Minibinder design against an Ecp2 effector domain

The target was an Ecp2 effector protein domain-containing protein from Mycosphaerellaceae.

Target sequence: MQFATTILTLLAATSALAAPVDSNTSSLQARKVAPEQSTCKAYRNDMVNVNESVFIVTLGRPYLGGGRCKELRDKINGVAKVNYMKCSGSSGKTNTKLAIHSDMQGANIANMNRGLKAAYPEIKFNCPTSIYNP

Starting binder: NILIIIILKKMAKKYFDFLLDEYKELREELKKQGGKNKEIIKQLREIFTAMLELHNQGIRFKKNKYGIYYLVPQ

Modelled complex:
Amino acid sequence: MQFATTILTLLAATSALAAPVDSNTSSLQARKVAPEQSTCKAYRNDMVNVNESVFIVTLGRPYLGGGRCKELRDKINGVAKVNYMKCSGSSGKTNTKLAIHSDMQGANIANMNRGLKAAYPEIKFNCPTSIYNP
Amino acid sequence: NILIIIILKKMAKKYFDFLLDEYKELREELKKQGGKNKEIIKQLREIFTAMLELHNQGIRFKKNKYGIYYLVPQ
């Protein structure tokens, strides 16, 4: 228990640079997402008796220190259930990144784009409706 | 600076290996407890999110037929 907590804390601190770990090509740059655009990839997190869909969303609006994160979570949750969401900045001051965990159920998967749209009406979202591991 | 990029890439792979070991260990512990530990589930969510952040930055991994994640050579 204590080792797991300490490890997570240390890794979070050492990951301040967002570990620029891409290949030997455009490796240091996160691709900027233009205003009103987004990217979305969906993954499955299998936690024994709990299976979750995890949506990694980058969108073209500034993070601004995270002041909107709670509002965004609440708006998304009103449409597609949110169990856990990480909200962070991306590409300097131009993008917001969301990691959204939902129960892996057809309604949550089918409704995630509508939930995101409720939070950001001006942005086009294209989250996949099929979940697969990387 | 190419040297800095190579060092950061190597550190990120070591970090991912560490996350992967923690994920496996916590998932096994969760299984022993019948899948009903909210604190372990919270930690698995955080670790899996960190793994996906590295994946989206270019660290490639796959899941084998036994449910075990592993790094894919670049």

All structures and binding changes described here were computed, not measured in the lab.

Step 1. The binder received I5→L/T49→S/F61→D. I5 had grazed target L28, helix 2 residue T49 had touched target K86 and hydrogen-bonded to H101, and strand residue F61 had rested on target P134. The variant ranked worse and was dropped. S49 kept only the hydrogen bond, while L5 and D61 made no lasting contact. Lost packing may have contributed, though no substitution was isolated.

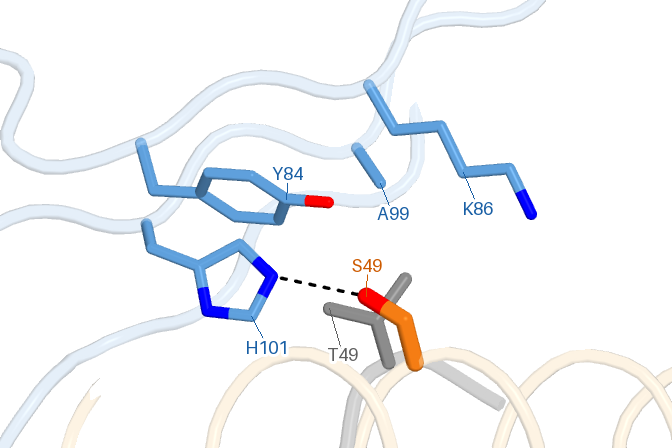
T49→S near target Y84, K86, A99 and H101, with the old side chain gray, the new one orange and the target blue. These views use one predicted model apiece and draw its polar contacts as dashes; some don't hold up in repeat predictions, and the text doesn't count them.

Step 2. I5→K/L52→A/Q57→M was applied to the starting binder. I5 had brushed target L28; in helix 2, L52 had packed against target Y43, V54 and I56, and Q57 had lacked a steady partner. The modelled interface improved, and this became the parent sequence. M57 reached target loop residues L28 and Q29, while K5 only skimmed the surface. A52 still touched Y43 and I56, and its backbone and binder H55 both gained hydrogen bonds to Y43. The smaller alanine may have let the helix settle closer while methionine added a nonpolar anchor.

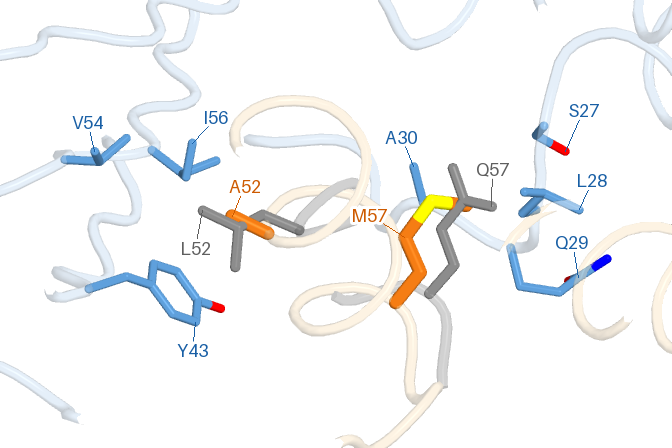
Q57→M and L52→A with target L28, Q29, Y43, V54 and I56.

Step 3. In G35→L/E53→Q/M57→V, loop residue G35 had lightly touched target N49, E53 had contacted target I56 and K97, and M57 had lain on target L28 and Q29. The variant came out far behind in the prediction. No reliable binding mode emerged, so the cause was unclear; loop flexibility, a negative charge and methionine's reach had all been removed together.

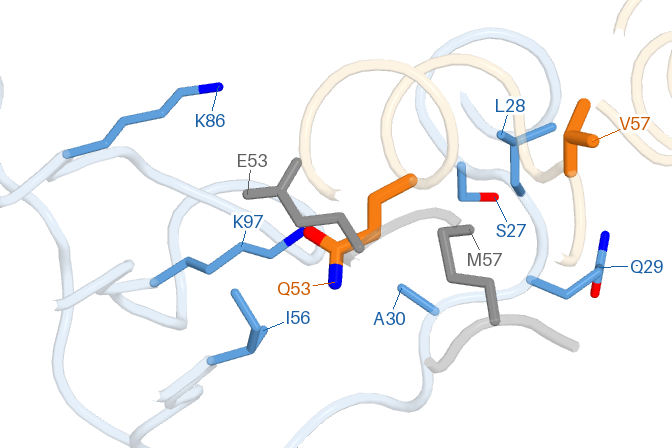
M57→V and E53→Q, overlaid on the earlier pose near target L28, Q29, I56 and K97.

Step 4. Next came F48→W/N56→R/K63→R. In helix 2, F48 had covered target Y43, R44, N45 and V54, and N56 had hydrogen-bonded to target K41. Strand residue K63 had bonded with target D46, N133 and P134. Binding was predicted to weaken greatly. W48 gained a hydrogen bond to the R44 backbone but lost Y43, R56 traded K41 for target I56, and R63 lost D46 and N133. Added positive charge near target K41 and K97 was one plausible cost.

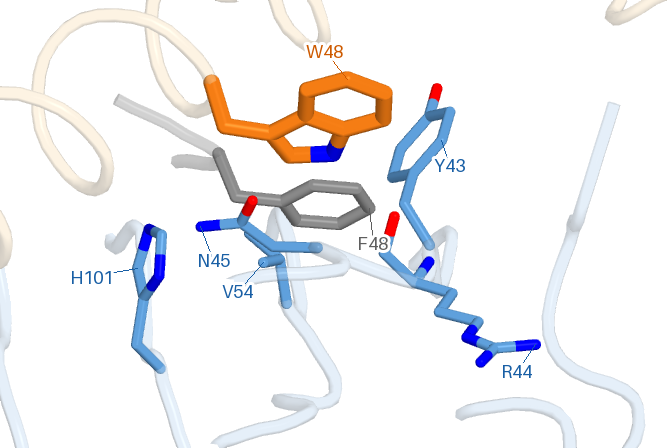
F48→W among target Y43, R44, N45 and V54.

Step 5. The substitutions were Y23→K/G35→H/R45→L. Y23, in helix 1, had hydrogen-bonded to target N45 and the D46 backbone, and G35 had grazed target N49. R45, in helix 2, had formed a salt bridge with target E52 and packed against M47, Y84 and H101. This ranked far worse. The complex could not be modelled with confidence, perhaps because two polar anchors had gone at once.

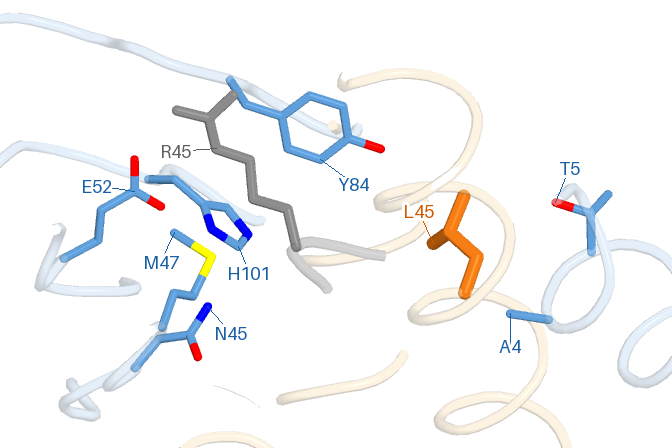
R45→L, superimposed on the earlier pose beside target M47, E52, Y84 and H101.

Step 6. M11→E/Y15→Q/F61→H altered two helix 1 residues and one strand residue. M11 had had no regular partner, Y15 had touched target I7, and F61 target P134. The prediction was essentially unchanged, and the parent sequence stayed. Q15 only brushed target T14, and E11 and H61 held no contact. Both aromatic contacts looked dispensable, although new packing by binder Y66 and I68 may have compensated.

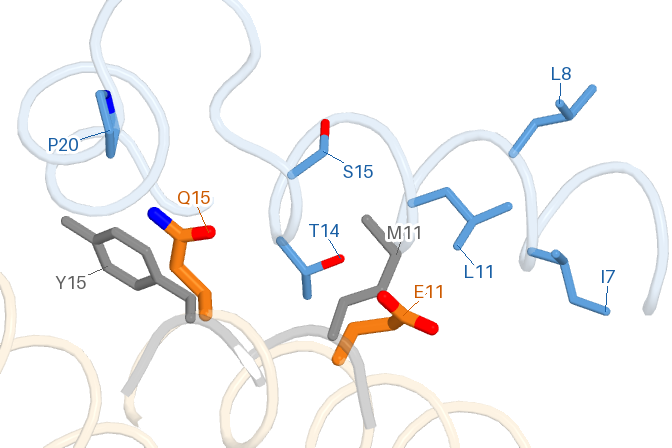
Y15→Q and M11→E near target I7, L8, L11 and T14.

Step 7. R45→D/A52→Y/M57→I fell entirely in helix 2. R45 had paired with target E52, A52 had sat against target Y43 and I56, and M57 against target L28 and Q29. The modelled interface deteriorated sharply. No trustworthy pose was found. Aspartate would be expected to repel E52, and tyrosine might crowd the space alanine had occupied, but neither was tested alone.

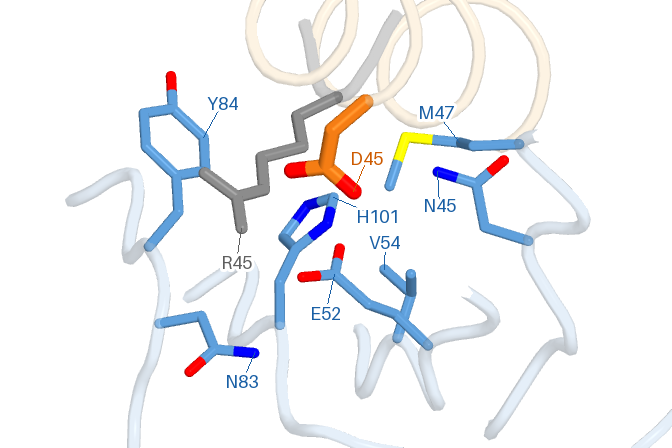
R45→D, laid onto the earlier pose near target M47, E52, Y84 and H101.

Step 8. N56→E replaced the helix 2 asparagine that had hydrogen-bonded to target K41. It came out ahead in the prediction and became the parent sequence. E56 formed a salt bridge with target K97 and packed against I56, so a negative charge probably suited this lysine-flanked patch. The binder also shifted: its Y23, F48 and M51 met target M47, while its Y23 and R27 lost their hydrogen bonds to the target.

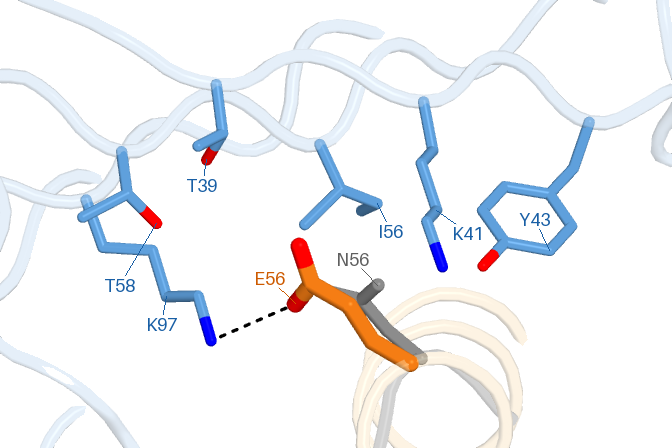
N56→E with target K41, Y43, I56 and K97.

Step 9. With L8→F/E22→L/F48→Y, helix 1 residue L8 had grazed target L28, E22 had had no steady contact, and F48 had covered target Y43, R44, N45, M47 and V54. The ranking held level, so the variant was not kept. Y48 preserved that packing and hydrogen-bonded to the R44 backbone, suggesting room for a hydroxyl. F8 reached target V21, and L22 target F3 and I7, without net benefit.

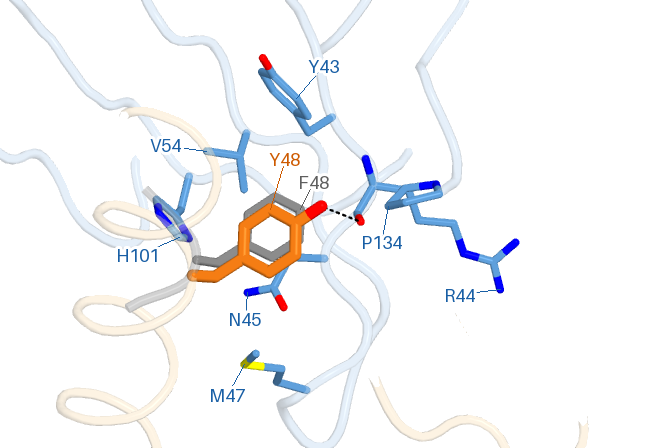
F48→Y against target Y43, R44, N45, M47 and V54.

Step 10. The binder received F18→Y/L30→Q/I41→T. In helix 1, F18 had just reached target L11 and L30 target M47; in helix 2, I41 had packed against target V48. Predicted binding stayed about the same, as did the choice of parent sequence. T41 kept V48, while Y18 and Q30 had no persistent partner. These positions apparently tolerated more polar side chains.

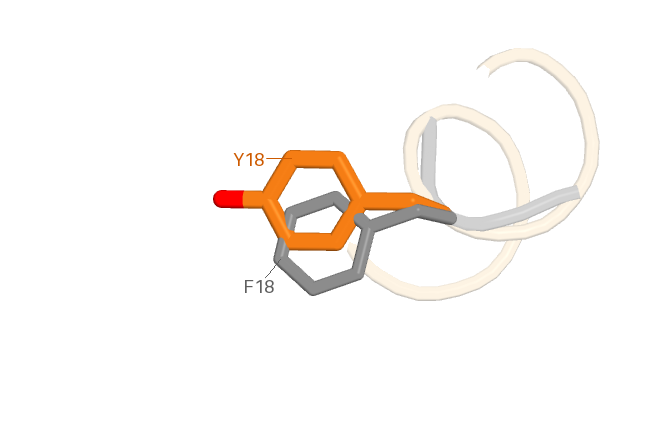
F18→Y, with the old binder laid onto the new pose and no target residue close enough to draw.

Step 11. E56→V exchanged the glutamate that had bridged to target K97 and touched I56. The variant ranked about equally and was not adopted. V56 packed against target K41, Y43 and I56. Nonpolar contact seemed to make up for the salt bridge, so the position did not require a charge.

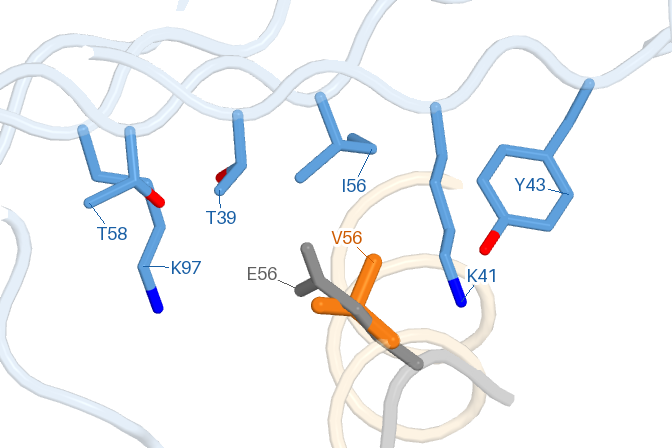
E56→V beside target K41, Y43, I56 and K97.

Step 12. K63→I concerned the strand lysine that had formed a salt bridge with target D46, hydrogen-bonded to N133 and touched P134, while lying near the like-charged R44. The substitution was predicted to weaken binding and was discarded. I63 made no stable contact. Lysine's polar bonds, which isoleucine's side chain cannot form, apparently outweighed any repulsion from R44.

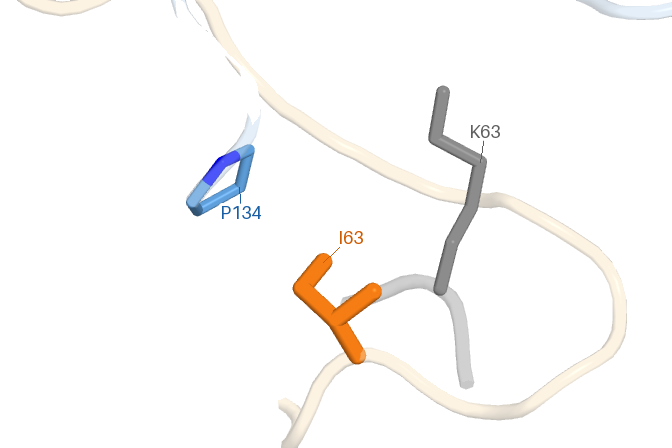
K63→I near target P134, with the old binder placed on the new pose.

Step 13. In R45→Y/H55→L/R60→V, R45 had paired with target E52, helix 2 residue H55 had hydrogen-bonded to target Y43 and touched Y132, and loop residue R60 had had no steady partner. The result ranked far worse. The binder adopted a different pose: Y45 offered E52 only a neutral hydrogen bond, L55 kept just the Y43 packing, and V60 remained unengaged. Losing the salt bridge, the histidine's contacts or both could have been responsible.

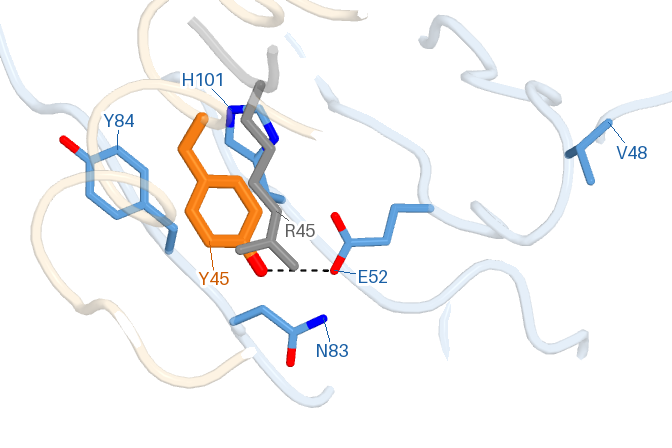
R45→Y with target E52, Y84 and H101.

Step 14. I4→L/L20→A/E56→V combined two helix 1 positions that had lacked steady target contacts with the glutamate paired to target K97. The modelled interface improved, making this the parent sequence. V56 again packed against target K41, Y43 and I56. Binder Y23 regained its hydrogen bonds to target N45 and D46, though some packing on M47 was lost. Since E56→V alone had been neutral, L4 or A20 presumably contributed, but neither engaged the target, so any effect was probably indirect.

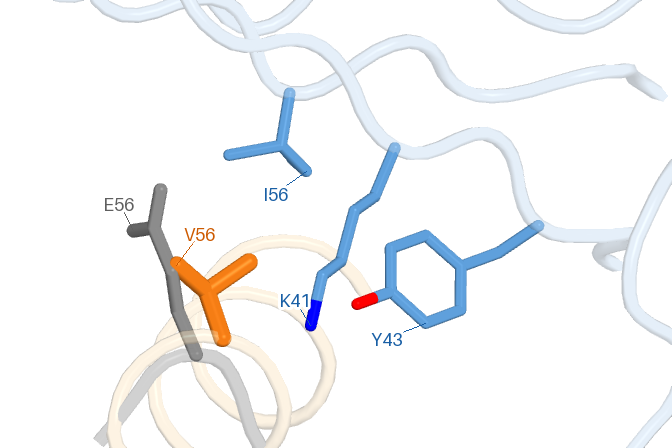
E56→V near target K41, Y43 and I56, with the old binder overlaid on the new pose.

Step 15. The substitutions were L30→Q/L44→I/M57→S. L30 had touched target V48, helix 2 residue L44 target M47, and M57 had both packed against target L28 and bonded to it backbone to backbone. The variant fell far behind in the prediction. Q30 and I44 kept their partners, but S57 only skimmed L28 and Q29. With L30→Q tolerated in step 10, the lost methionine anchor was the likeliest cause, though I44 could not be excluded.

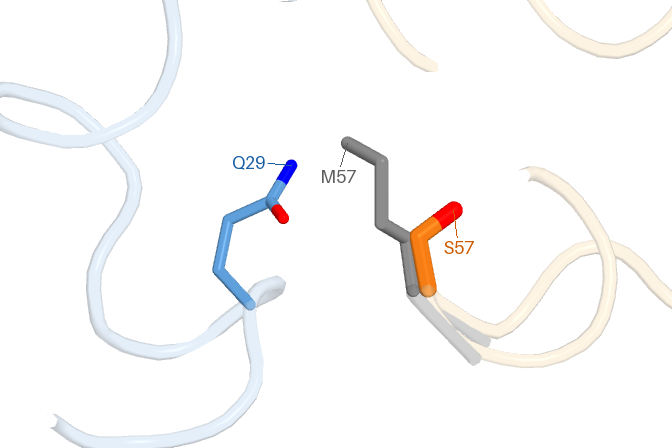
M57→S near target Q29, with the old binder laid onto the new pose.

Step 16. In R45→H/I59→Q/Y69→V, R45 had bridged to target E52 and touched M47, Y84 and H101, loop residue I59 had rested on target L28, and strand residue Y69 on target P134. A large weakening of binding was predicted. H45 hydrogen-bonded to E52 but lost the salt bridge and M47, and Q59 left L28. V69 gained backbone bonds to target A42 and R44, which apparently could not offset those losses.

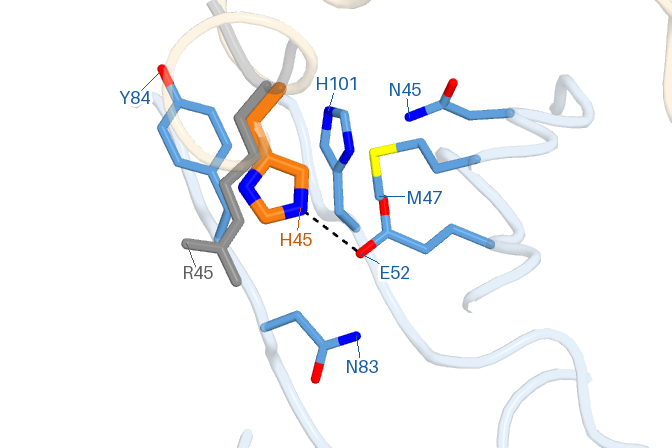
R45→H beside target M47, E52, Y84 and H101, with the old binder superimposed on the new pose.

The best design came from step 14 and carried I4→L/I5→K/L20→A/L52→A/N56→V/Q57→M. It ranked far better than the start, with a confidently predicted interface.

Final binder: NILLKIILKKMAKKYFDFLADEYKELREELKKQGGKNKEIIKQLREIFTAMAELHVMGIRFKKNKYGIYYLVPQ

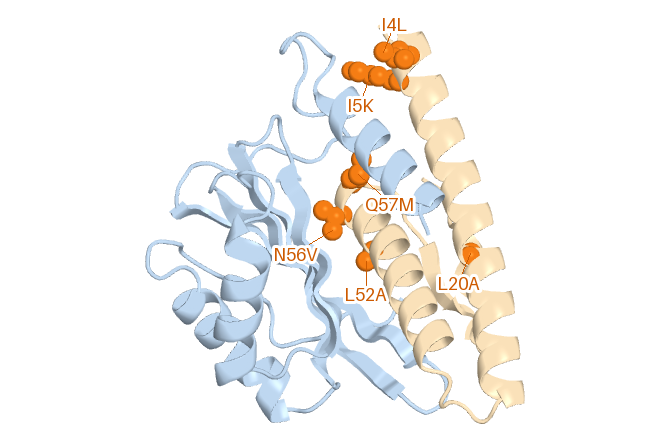
The final complex, with the target pale blue, the binder pale orange and side chains that differ from the start as orange spheres.

The predictions favored binder helix 2 lying across the target's strands. There, the preferred residues were arginine at 45 facing target E52, phenylalanine or tyrosine at 48 over target Y43 and V54, a small residue at 52, glutamate at 53 near target K86 and K97, and histidine at 55 bonding to target Y43. Glutamate and valine both served at 56. Around this core, binder M57 held target L28, binder K63 paired with target D46, and binder Y23 hydrogen-bonded to target N45 and D46.

The predictions argued against replacing binder K63 with isoleucine. Every variant that replaced binder R45 or M57 also ranked far worse, as did those with tryptophan at 48, tyrosine at 52 or arginine at 56. Those warnings were less certain, because each such substitution had come with others.